The target was an XRE family transcriptional regulator from Hyphomicrobiales.

Target sequence: MHIAYALRRENEMKPEDFTAWRERMGFNRVQAAEALGLSRNMPQRYEDGAAEIPLYIALACAALIRGIAPWPK

Starting nanobody, numbered sequentially along the chain: QVQLVESGGGVVQAGGSLRLSCAASGSTSGATAMAWYRQAPGNVRRLVAAINVKSGKTNYEDSVRGRFTISRDNAENTVSLQMNSLKPEDTAIYYCNVLIIEKRKRSVSFSWGQGTQVTVSS

Computed backbone of the complex, before any changes:
Amino acid sequence: MHIAYALRRENEMKPEDFTAWRERMGFNRVQAAEALGLSRNMPQRYEDGAAEIPLYIALACAALIRGIAPWPK
Amino acid sequence: QVQLVESGGGVVQAGGSLRLSCAASGSTSGATAMAWYRQAPGNVRRLVAAINVKSGKTNYEDSVRGRFTISRDNAENTVSLQMNSLKPEDTAIYYCNVLIIEKRKRSVSFSWGQGTQVTVSS
């Protein structure tokens, strides 16, 4: 593996990945914000590439699509 | 609180069809989406199909698109999964759920059915 590939996080969540997740869940953007505990404009900012998607959002999306409730549930 | 009861599972030969049903009772306050998940032995539970409660928009995992259809009957408070062209890899326990968002509490929860076994023999 090249050092350049190691420096780029291969599992980075991209704008289109957020859109795919939201659509798979059956959410509009407001519902996605509510499910993730975000302000209403954050899903649009993620999907437009105006904000980078933090790792903890990617992990939350992975939990939600698997039907996992917030810890400690 | 919502209570869910699945039915319609069974054993079917590859290429066959089954229709799963999920009856919801109790309060649907905060219900955002209803869905079918499946869990094969040794694997995590995965989302198969979802339907938005307000818009009726449906979505499917790629492996079932064109073969499975999720639908909802608001009058009978039932969600169904029509499964056509079944394959052995569709063998799993199928679970119905409802996703509940309570905005004021900043909470998300799921109510689950008991599951119904689908076995597709080659």
């Amino acid at each position: 593996m090249h050092i350049a590939y190691a420096l780029r996080r291969e599992n980075e969540m991209k704008p289109e990945d957020f859109t795919a997740w939201r659509e798979r869940m059956g959410f509009n953007r407001v519902q996605a914000a509510e499910a993730l505990g975000l302000s209403r404009n954050m899903p649009q900012r993620y999907e437009d590439g105006a904000a980078e998607i933090p790792l903890y959002i990617a992990l939350a999306c992975a939990a939600l699509i698997r039907g996992i409730a917030p810890w400690p549930k | 609180q919502v209570q869910l009861v699945e039915s319609g599972g069974g054993v079917v030969q590859a290429g066959g069809s089954l229709r799963l049903s999920c009856a919801a009772s109790g309060s649907t306050s905060g219900a955002t989406a209803m869905a079918w998940y499946r869990q094969a032995p040794g694997n995590v539970r995965r989302l198969v199909a979802a339907i938005n409660v307000k818009s009726g928009k449906t979505n499917y995992e790629d492996s079932v698109r064109g073969r499975f259809t999720i639908s909802r009957d608001n009058a009978e408070n039932t969600v169904s999964l029509q499964m056509n062209s079944l394959k052995p890899e569709d063998t799993a326990i199928y679970y119905c759920n409802v996703l509940i968002i309570e905005k004021r509490k900043r909470s998300v929860s799921f109510s689950w059915g008991q599951g119904t076994q689908v076995t597709v023999s080659s």

All structures and outcomes here were computed, and none was measured in an assay.

## Design 1: positions 52 and 108

Here replacing the binder's Asn52 with Lys and Val108 with Pro sharply lowered predicted binding. Asn52, in CDR2, had hydrogen-bonded to the target's Gln31 and Gly26 backbone, while Val108, in CDR3, had rested against target Ala35 and Pro70. The new complex could not be modelled reliably, and either replacement might have been responsible.

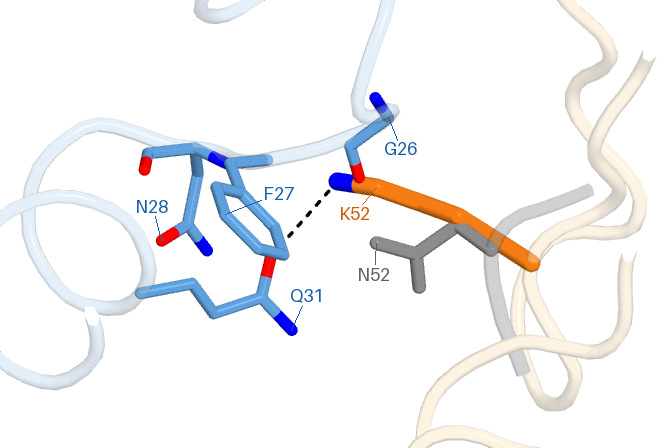
Asn52 to Lys near Gly26, Phe27, Asn28 and Gln31, with the old side chain gray, the new one orange and target residues blue. In every panel, a dashed line is a polar contact in that particular model; a bond that most other predictions lack is treated as absent in the text.

## Design 2: positions 59 and 110

Binding was evaluated for Asn59 to Lys with Phe110 to Asn, which hurt it badly in the prediction. Asn59, in CDR2, had hydrogen-bonded to the target's Glu23 backbone, and Phe110, in CDR3, had covered target Leu64, Gly67 and Ile68. No dependable arrangement emerged. A polar amide probably suited that nonpolar patch poorly, though Lys59 may also have contributed.

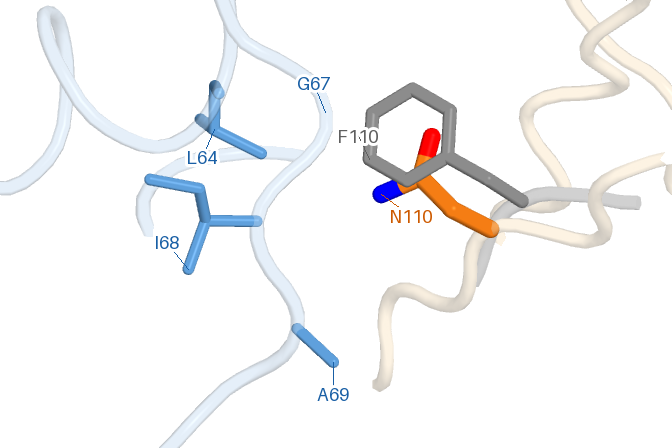
Phe110 to Asn near target Leu64, Gly67, Ile68 and Ala69.

## Design 3: positions 99 and 110

Judged against the running best, Leu99 to Ala with Phe110 to Ile conferred diminished predicted binding. Both replacements shrank hydrophobic CDR3 side chains, and the complex became uncertain. Alanine was probably too short to reach the target's Phe27 as Leu99 had, but the two effects were not separated.

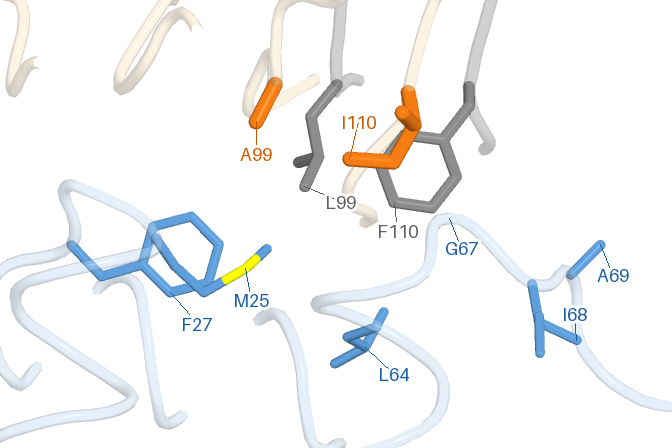
Leu99 to Ala and Phe110 to Ile near target Phe27, Leu64, Gly67 and Ile68.

## Design 4: positions 30 and 54

Here Gly30 to Ser with Lys54 to Glu raised predicted binding, and this design became the running best. Neither original residue had held a steady contact, nor did Ser30 in CDR1. Glu54, in CDR2, grazed the target's Asn28 and Gln31, whose amides can donate hydrogen bonds to a carboxylate. Binder Ile101 also reached Gln31, while Asn59 lost its hydrogen bond. Neither replacement could be credited alone.

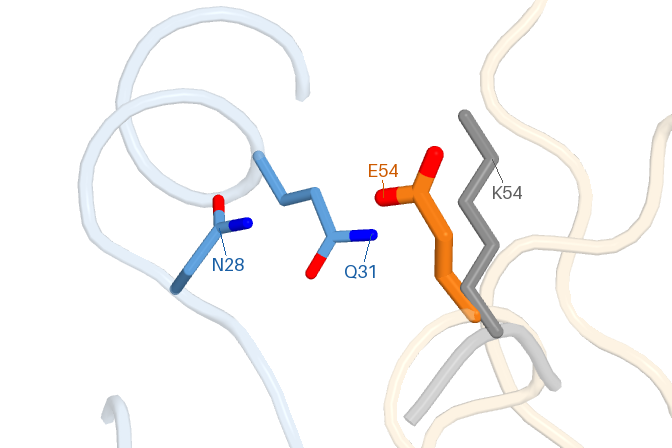
Lys54 to Glu near target Asn28 and Gln31.

## Design 5: positions 32 and 101

Binding was evaluated for Thr32 to Arg with Ile101 to Leu, which was predicted to hurt it severely. Thr32, in CDR1, had fitted against the target's Phe27 and Gln31, and Ile101, in CDR3, against its Gln31, Glu34 and Ala35. The binder could no longer be placed with confidence. Arginine's bulk or leucine's different branching may have disturbed this shared surface.

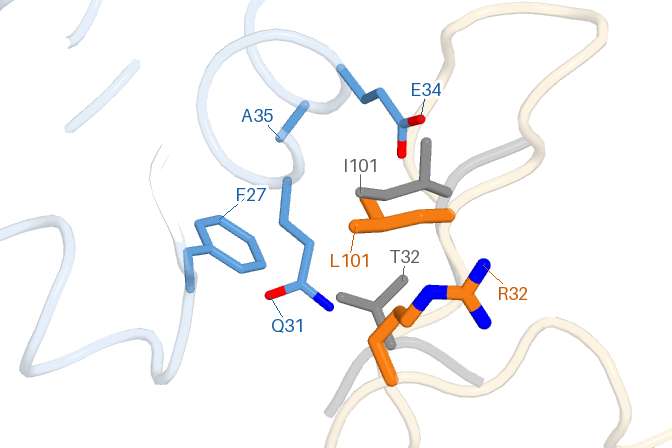
Thr32 to Arg and Ile101 to Leu near target Phe27, Gln31, Glu34 and Ala35.

## Design 6: position 31

Judged against the running best, Ala31 to Ile greatly diminished predicted binding. Neither side chain at this CDR1 position touched the target steadily, yet binder Thr32 lost target Phe27 and Ile101 lost target Gln31. The damage therefore seemed indirect, perhaps because the larger residue shifted the loop.

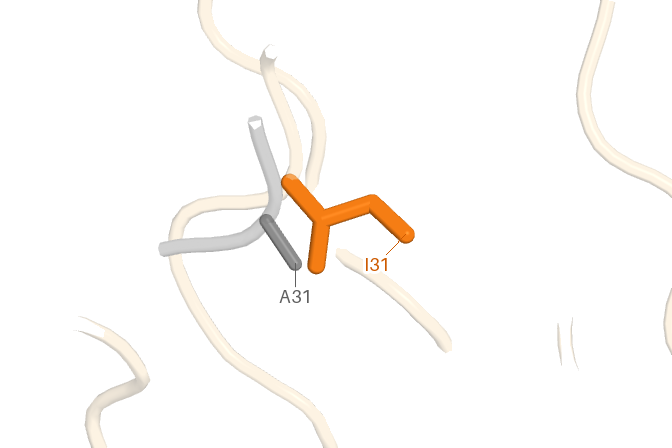
Ala31 to Ile, with no target residue close enough to be drawn.

## Design 7: positions 101 and 106

Here Ile101 to Val with Arg106 to Lys lowered predicted binding. Valine, one carbon shorter, kept the target's Glu34 and Ala35 but missed Gln31, although binder Asn59 regained its hydrogen bond. CDR3 position 106 made no lasting contact with either residue. The shorter reach at 101 was thus a plausible, unproven cause.

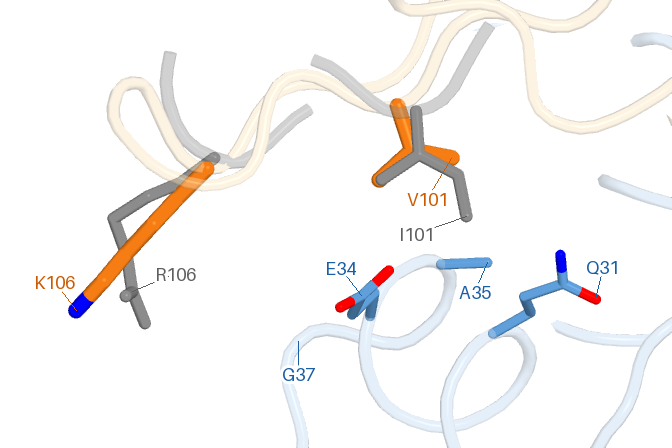
Ile101 to Val and Arg106 to Lys, with target Gln31, Glu34 and Ala35.

## Design 8: position 110

Binding was evaluated for Phe110 to His, which hurt it greatly in the model and left no trustworthy complex. Phenylalanine had been lying across the target's Leu64, Gly67, Ile68 and Ala69. Histidine kept a flat ring but added polar nitrogens, suggesting that nonpolar character mattered more here than aromaticity.

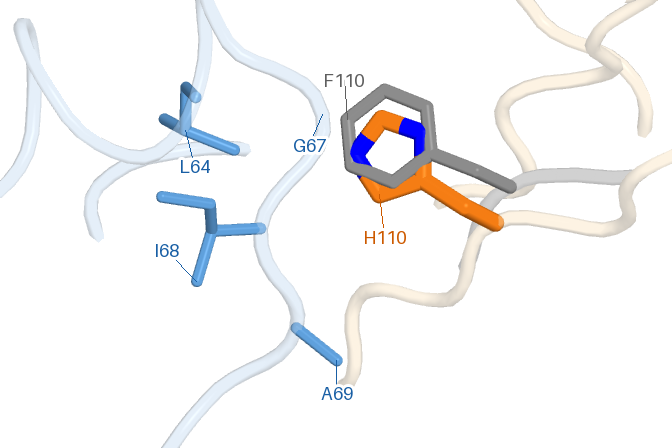
Phe110 to His near target Leu64, Gly67, Ile68 and Ala69.

## Design 9: positions 34 and 58

Judged against the running best, Met34 to Leu in CDR1 with Thr58 to Ala in CDR2 conferred improved predicted binding, and both were carried forward. Neither position contacted the target steadily, before or after. Elsewhere, binder Leu47 settled against target Met25, Asn59 recovered its hydrogen bond to the Glu23 backbone, and binder Arg46 no longer sat close to the like-charged target Arg66. The pair may have subtly reseated the nanobody.

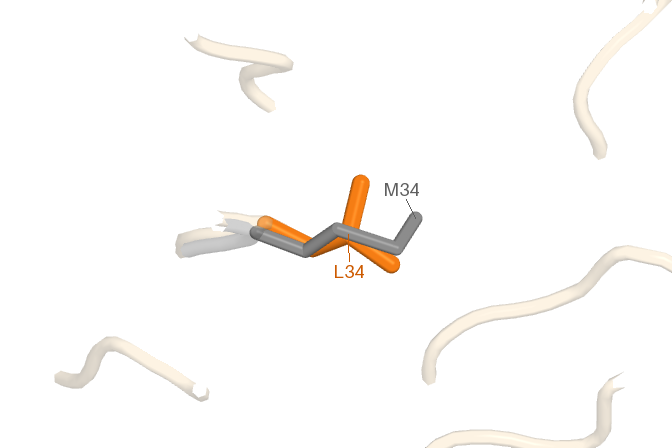
Met34 to Leu, with no target residue near enough to show.

## Design 10: position 32

Here Thr32 to Asn lowered predicted binding. Threonine had nestled against the target's Phe27 and Gln31, whereas asparagine only brushed Gln31. Binder Leu47 and Asn59 also lost interactions with target Arg24. Threonine's compact, methyl-bearing shape apparently fitted better than an amide.

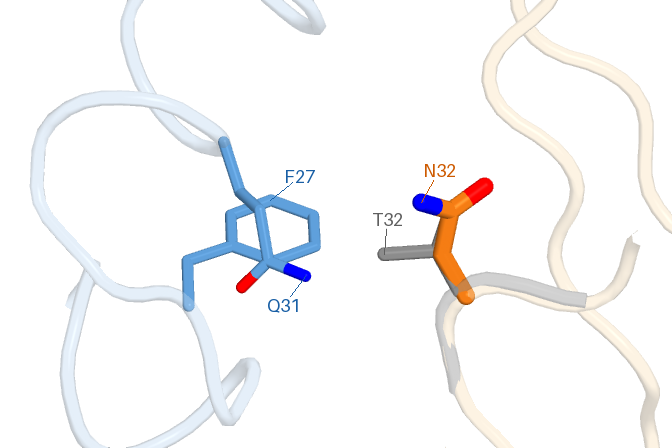
Thr32 to Asn near target Phe27 and Gln31.

## Design 11: positions 103 and 110

Binding was evaluated for Lys103 to Asn with Phe110 to Tyr, which was computed to hurt it severely. Neutral Asn103, in CDR3, still touched the target's Glu34 but could not retain the salt bridge. Tyr110 traded packing against target Leu64 for a hydrogen bond to its backbone, and binder Thr32 and Asn59 lost contacts. The new bond evidently did not compensate, though the cost could not be divided between the replacements.

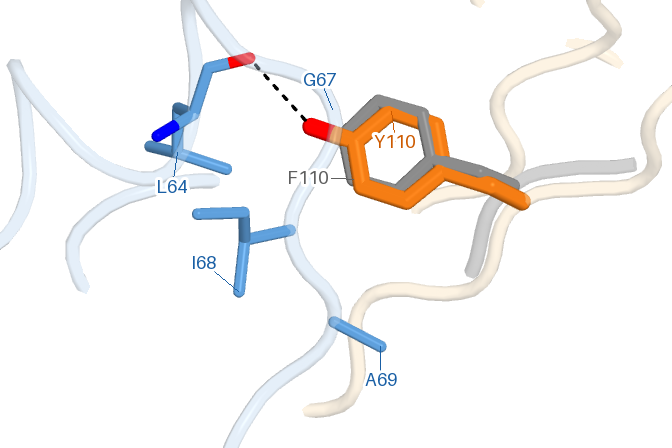
Phe110 to Tyr near target Leu64, Gly67, Ile68 and Ala69.

## Design 12: position 32

Judged against the running best, Thr32 to Ile conferred diminished predicted binding. Isoleucine preserved the contacts with target Phe27 and Gln31, but binder Leu47 lost its backbone hydrogen bond to target Arg24, and Asn59 its packing against Glu23 and Arg24. Arginine, asparagine and isoleucine all exceed threonine in size, so space here may have been limited.

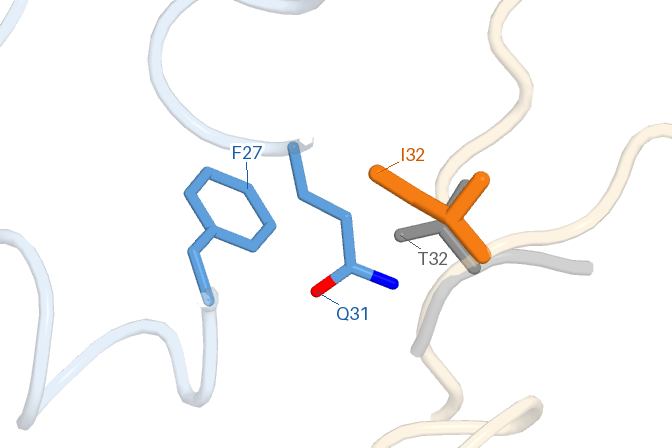
Thr32 to Ile near target Phe27 and Gln31.

## Design 13: position 33

Here Ala33 to Ile raised predicted binding, giving a new running best. Alanine at this CDR1 position had scarcely reached the target's Met25, while isoleucine lay against Gly26 and Phe27. The larger hydrophobic group probably filled spare room beside the aromatic ring, outweighing the packing that binder Leu47 and Asn59 lost at target Arg24.

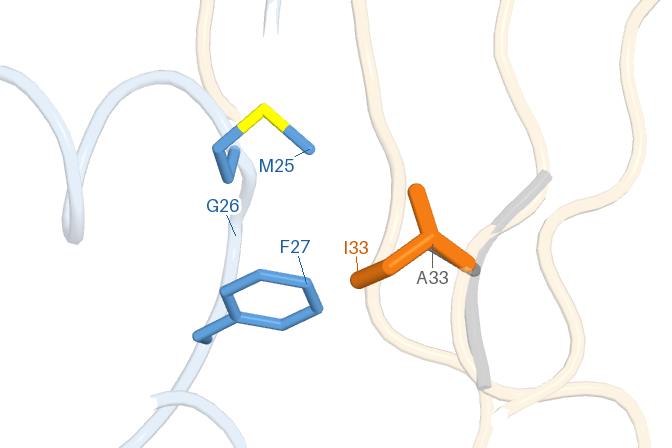
Ala33 to Ile near target Met25, Gly26 and Phe27.

## Design 14: positions 59 and 99

Binding was evaluated for Asn59 to Tyr with Leu99 to Asp, which hurt it heavily in the prediction and left the complex unresolved. Aspartate put a charge where leucine had met the target's Phe27, and tyrosine displaced a small amide bonded to the target's Glu23 backbone. Either mismatch could have sufficed.

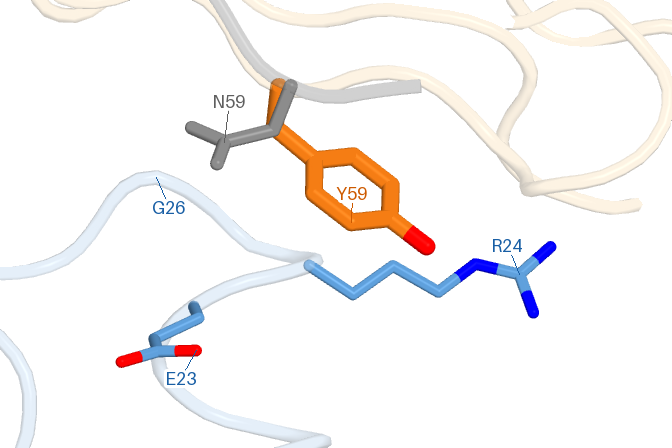
Asn59 to Tyr near target Glu23, Arg24 and Gly26.

## Design 15: positions 99 and 103

Judged against the running best, Leu99 to Val with Lys103 to Arg weakened predicted binding. Val99 still met the target's Phe27, but Arg103, despite its positive charge, touched target Glu34 without a salt bridge. Binder Ile101 and Val108 changed partners, and Glu54 lost a hydrogen bond to target Gln31. These conservative replacements, singly or together, seemed to upset the local geometry.

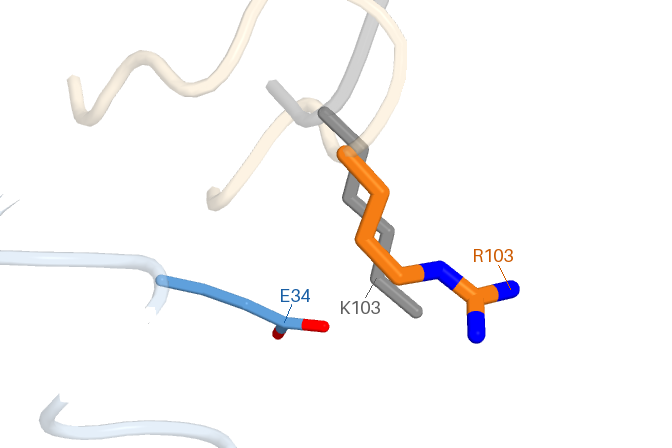
Lys103 to Arg near target Glu34.

## Design 16: position 110

Here Phe110 to Ile kept predicted binding about steady and was not adopted. Isoleucine retained the target's Gly67 and Ile68 but gave up Leu64 and Ala69. Binder Trp112 gained a hydrogen bond to the Gly67 backbone, while Leu47 and Asn59 lost some packing. A nonpolar side chain apparently sufficed, which pointed to Leu99 to Ala as the likelier liability in design 3, although the backgrounds differed.

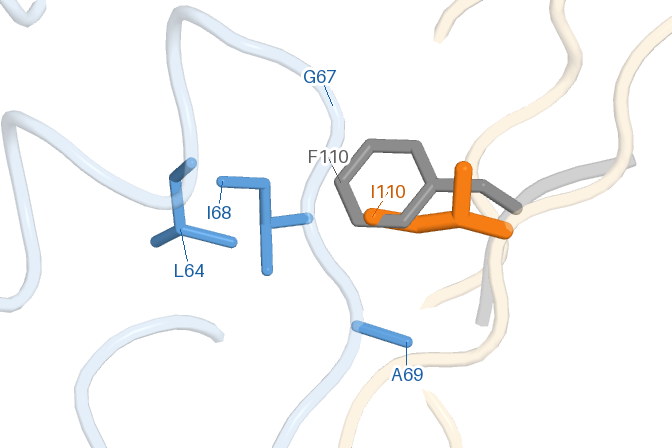
Phe110 to Ile near target Leu64, Gly67, Ile68 and Ala69.

## Design 17: position 52

Binding was evaluated for Asn52 to Tyr, which hurt it profoundly in the model, with no credible placement of the binder. Asparagine had bridged the target's Gly26 backbone and Gln31 with hydrogen bonds. Tyrosine, like lysine earlier, was probably too long to reproduce that arrangement.

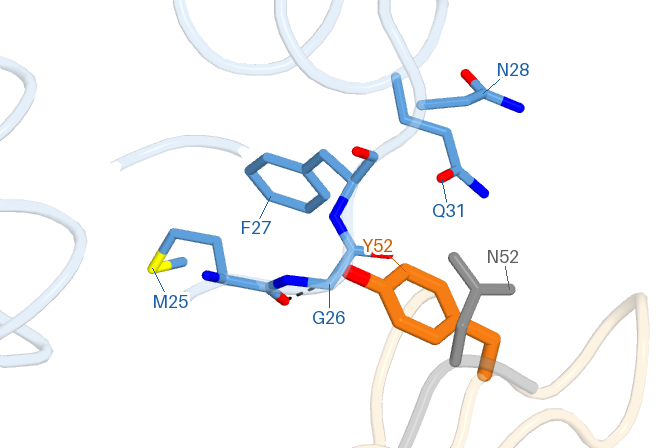
Asn52 to Tyr near target Gly26, Phe27, Asn28 and Gln31.

## What the predictions favored

Design 13 was the best overall, with a confidently modelled interface and far better predicted binding than the start. It carried Gly30 to Ser, Ala33 to Ile, Met34 to Leu, Lys54 to Glu and Thr58 to Ala.

Final sequence: QVQLVESGGGVVQAGGSLRLSCAASGSTSSATILAWYRQAPGNVRRLVAAINVESGKANYEDSVRGRFTISRDNAENTVSLQMNSLKPEDTAIYYCNVLIIEKRKRSVSFSWGQGTQVTVSS

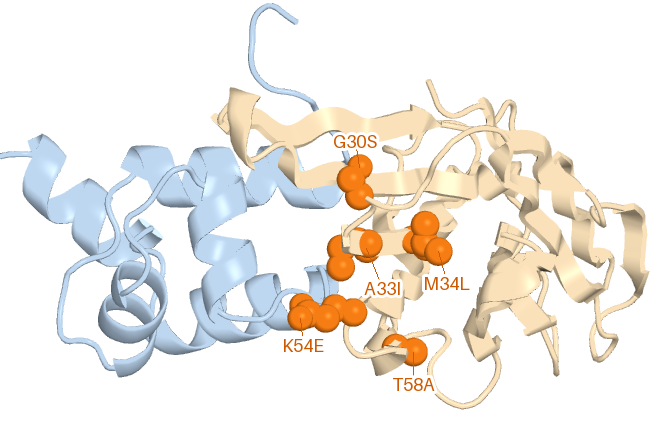
The final complex, with the target pale blue, the binder pale orange and side chains that differ from the start as orange spheres.

The predictions favored hydrophobic cover on two target surfaces: binder Ile33 and Leu99 against Phe27, and Phe or Ile at binder position 110 against Gly67 and Ile68. Binder Ile101 and Val108 extended the packing over target Ala35. Framework residues Tyr37, Leu47 and Trp112, never varied, supported contacts around target Arg24, Met25 and Ile65 to Gly67.

Polar contacts appeared to need an exact reach. The favored binder residues were Asn52 for target Gly26 and Gln31, Glu54 for Gln31, Asn59 for the Glu23 backbone, and Lys103 for the Glu34 salt bridge, though several were changed only in pairs. The predictions argued against enlarging binder positions 31, 32 or 52 and, less directly, against lengthening 59, shortening 99 or 101, and placing polar or charged groups at 99 or 110.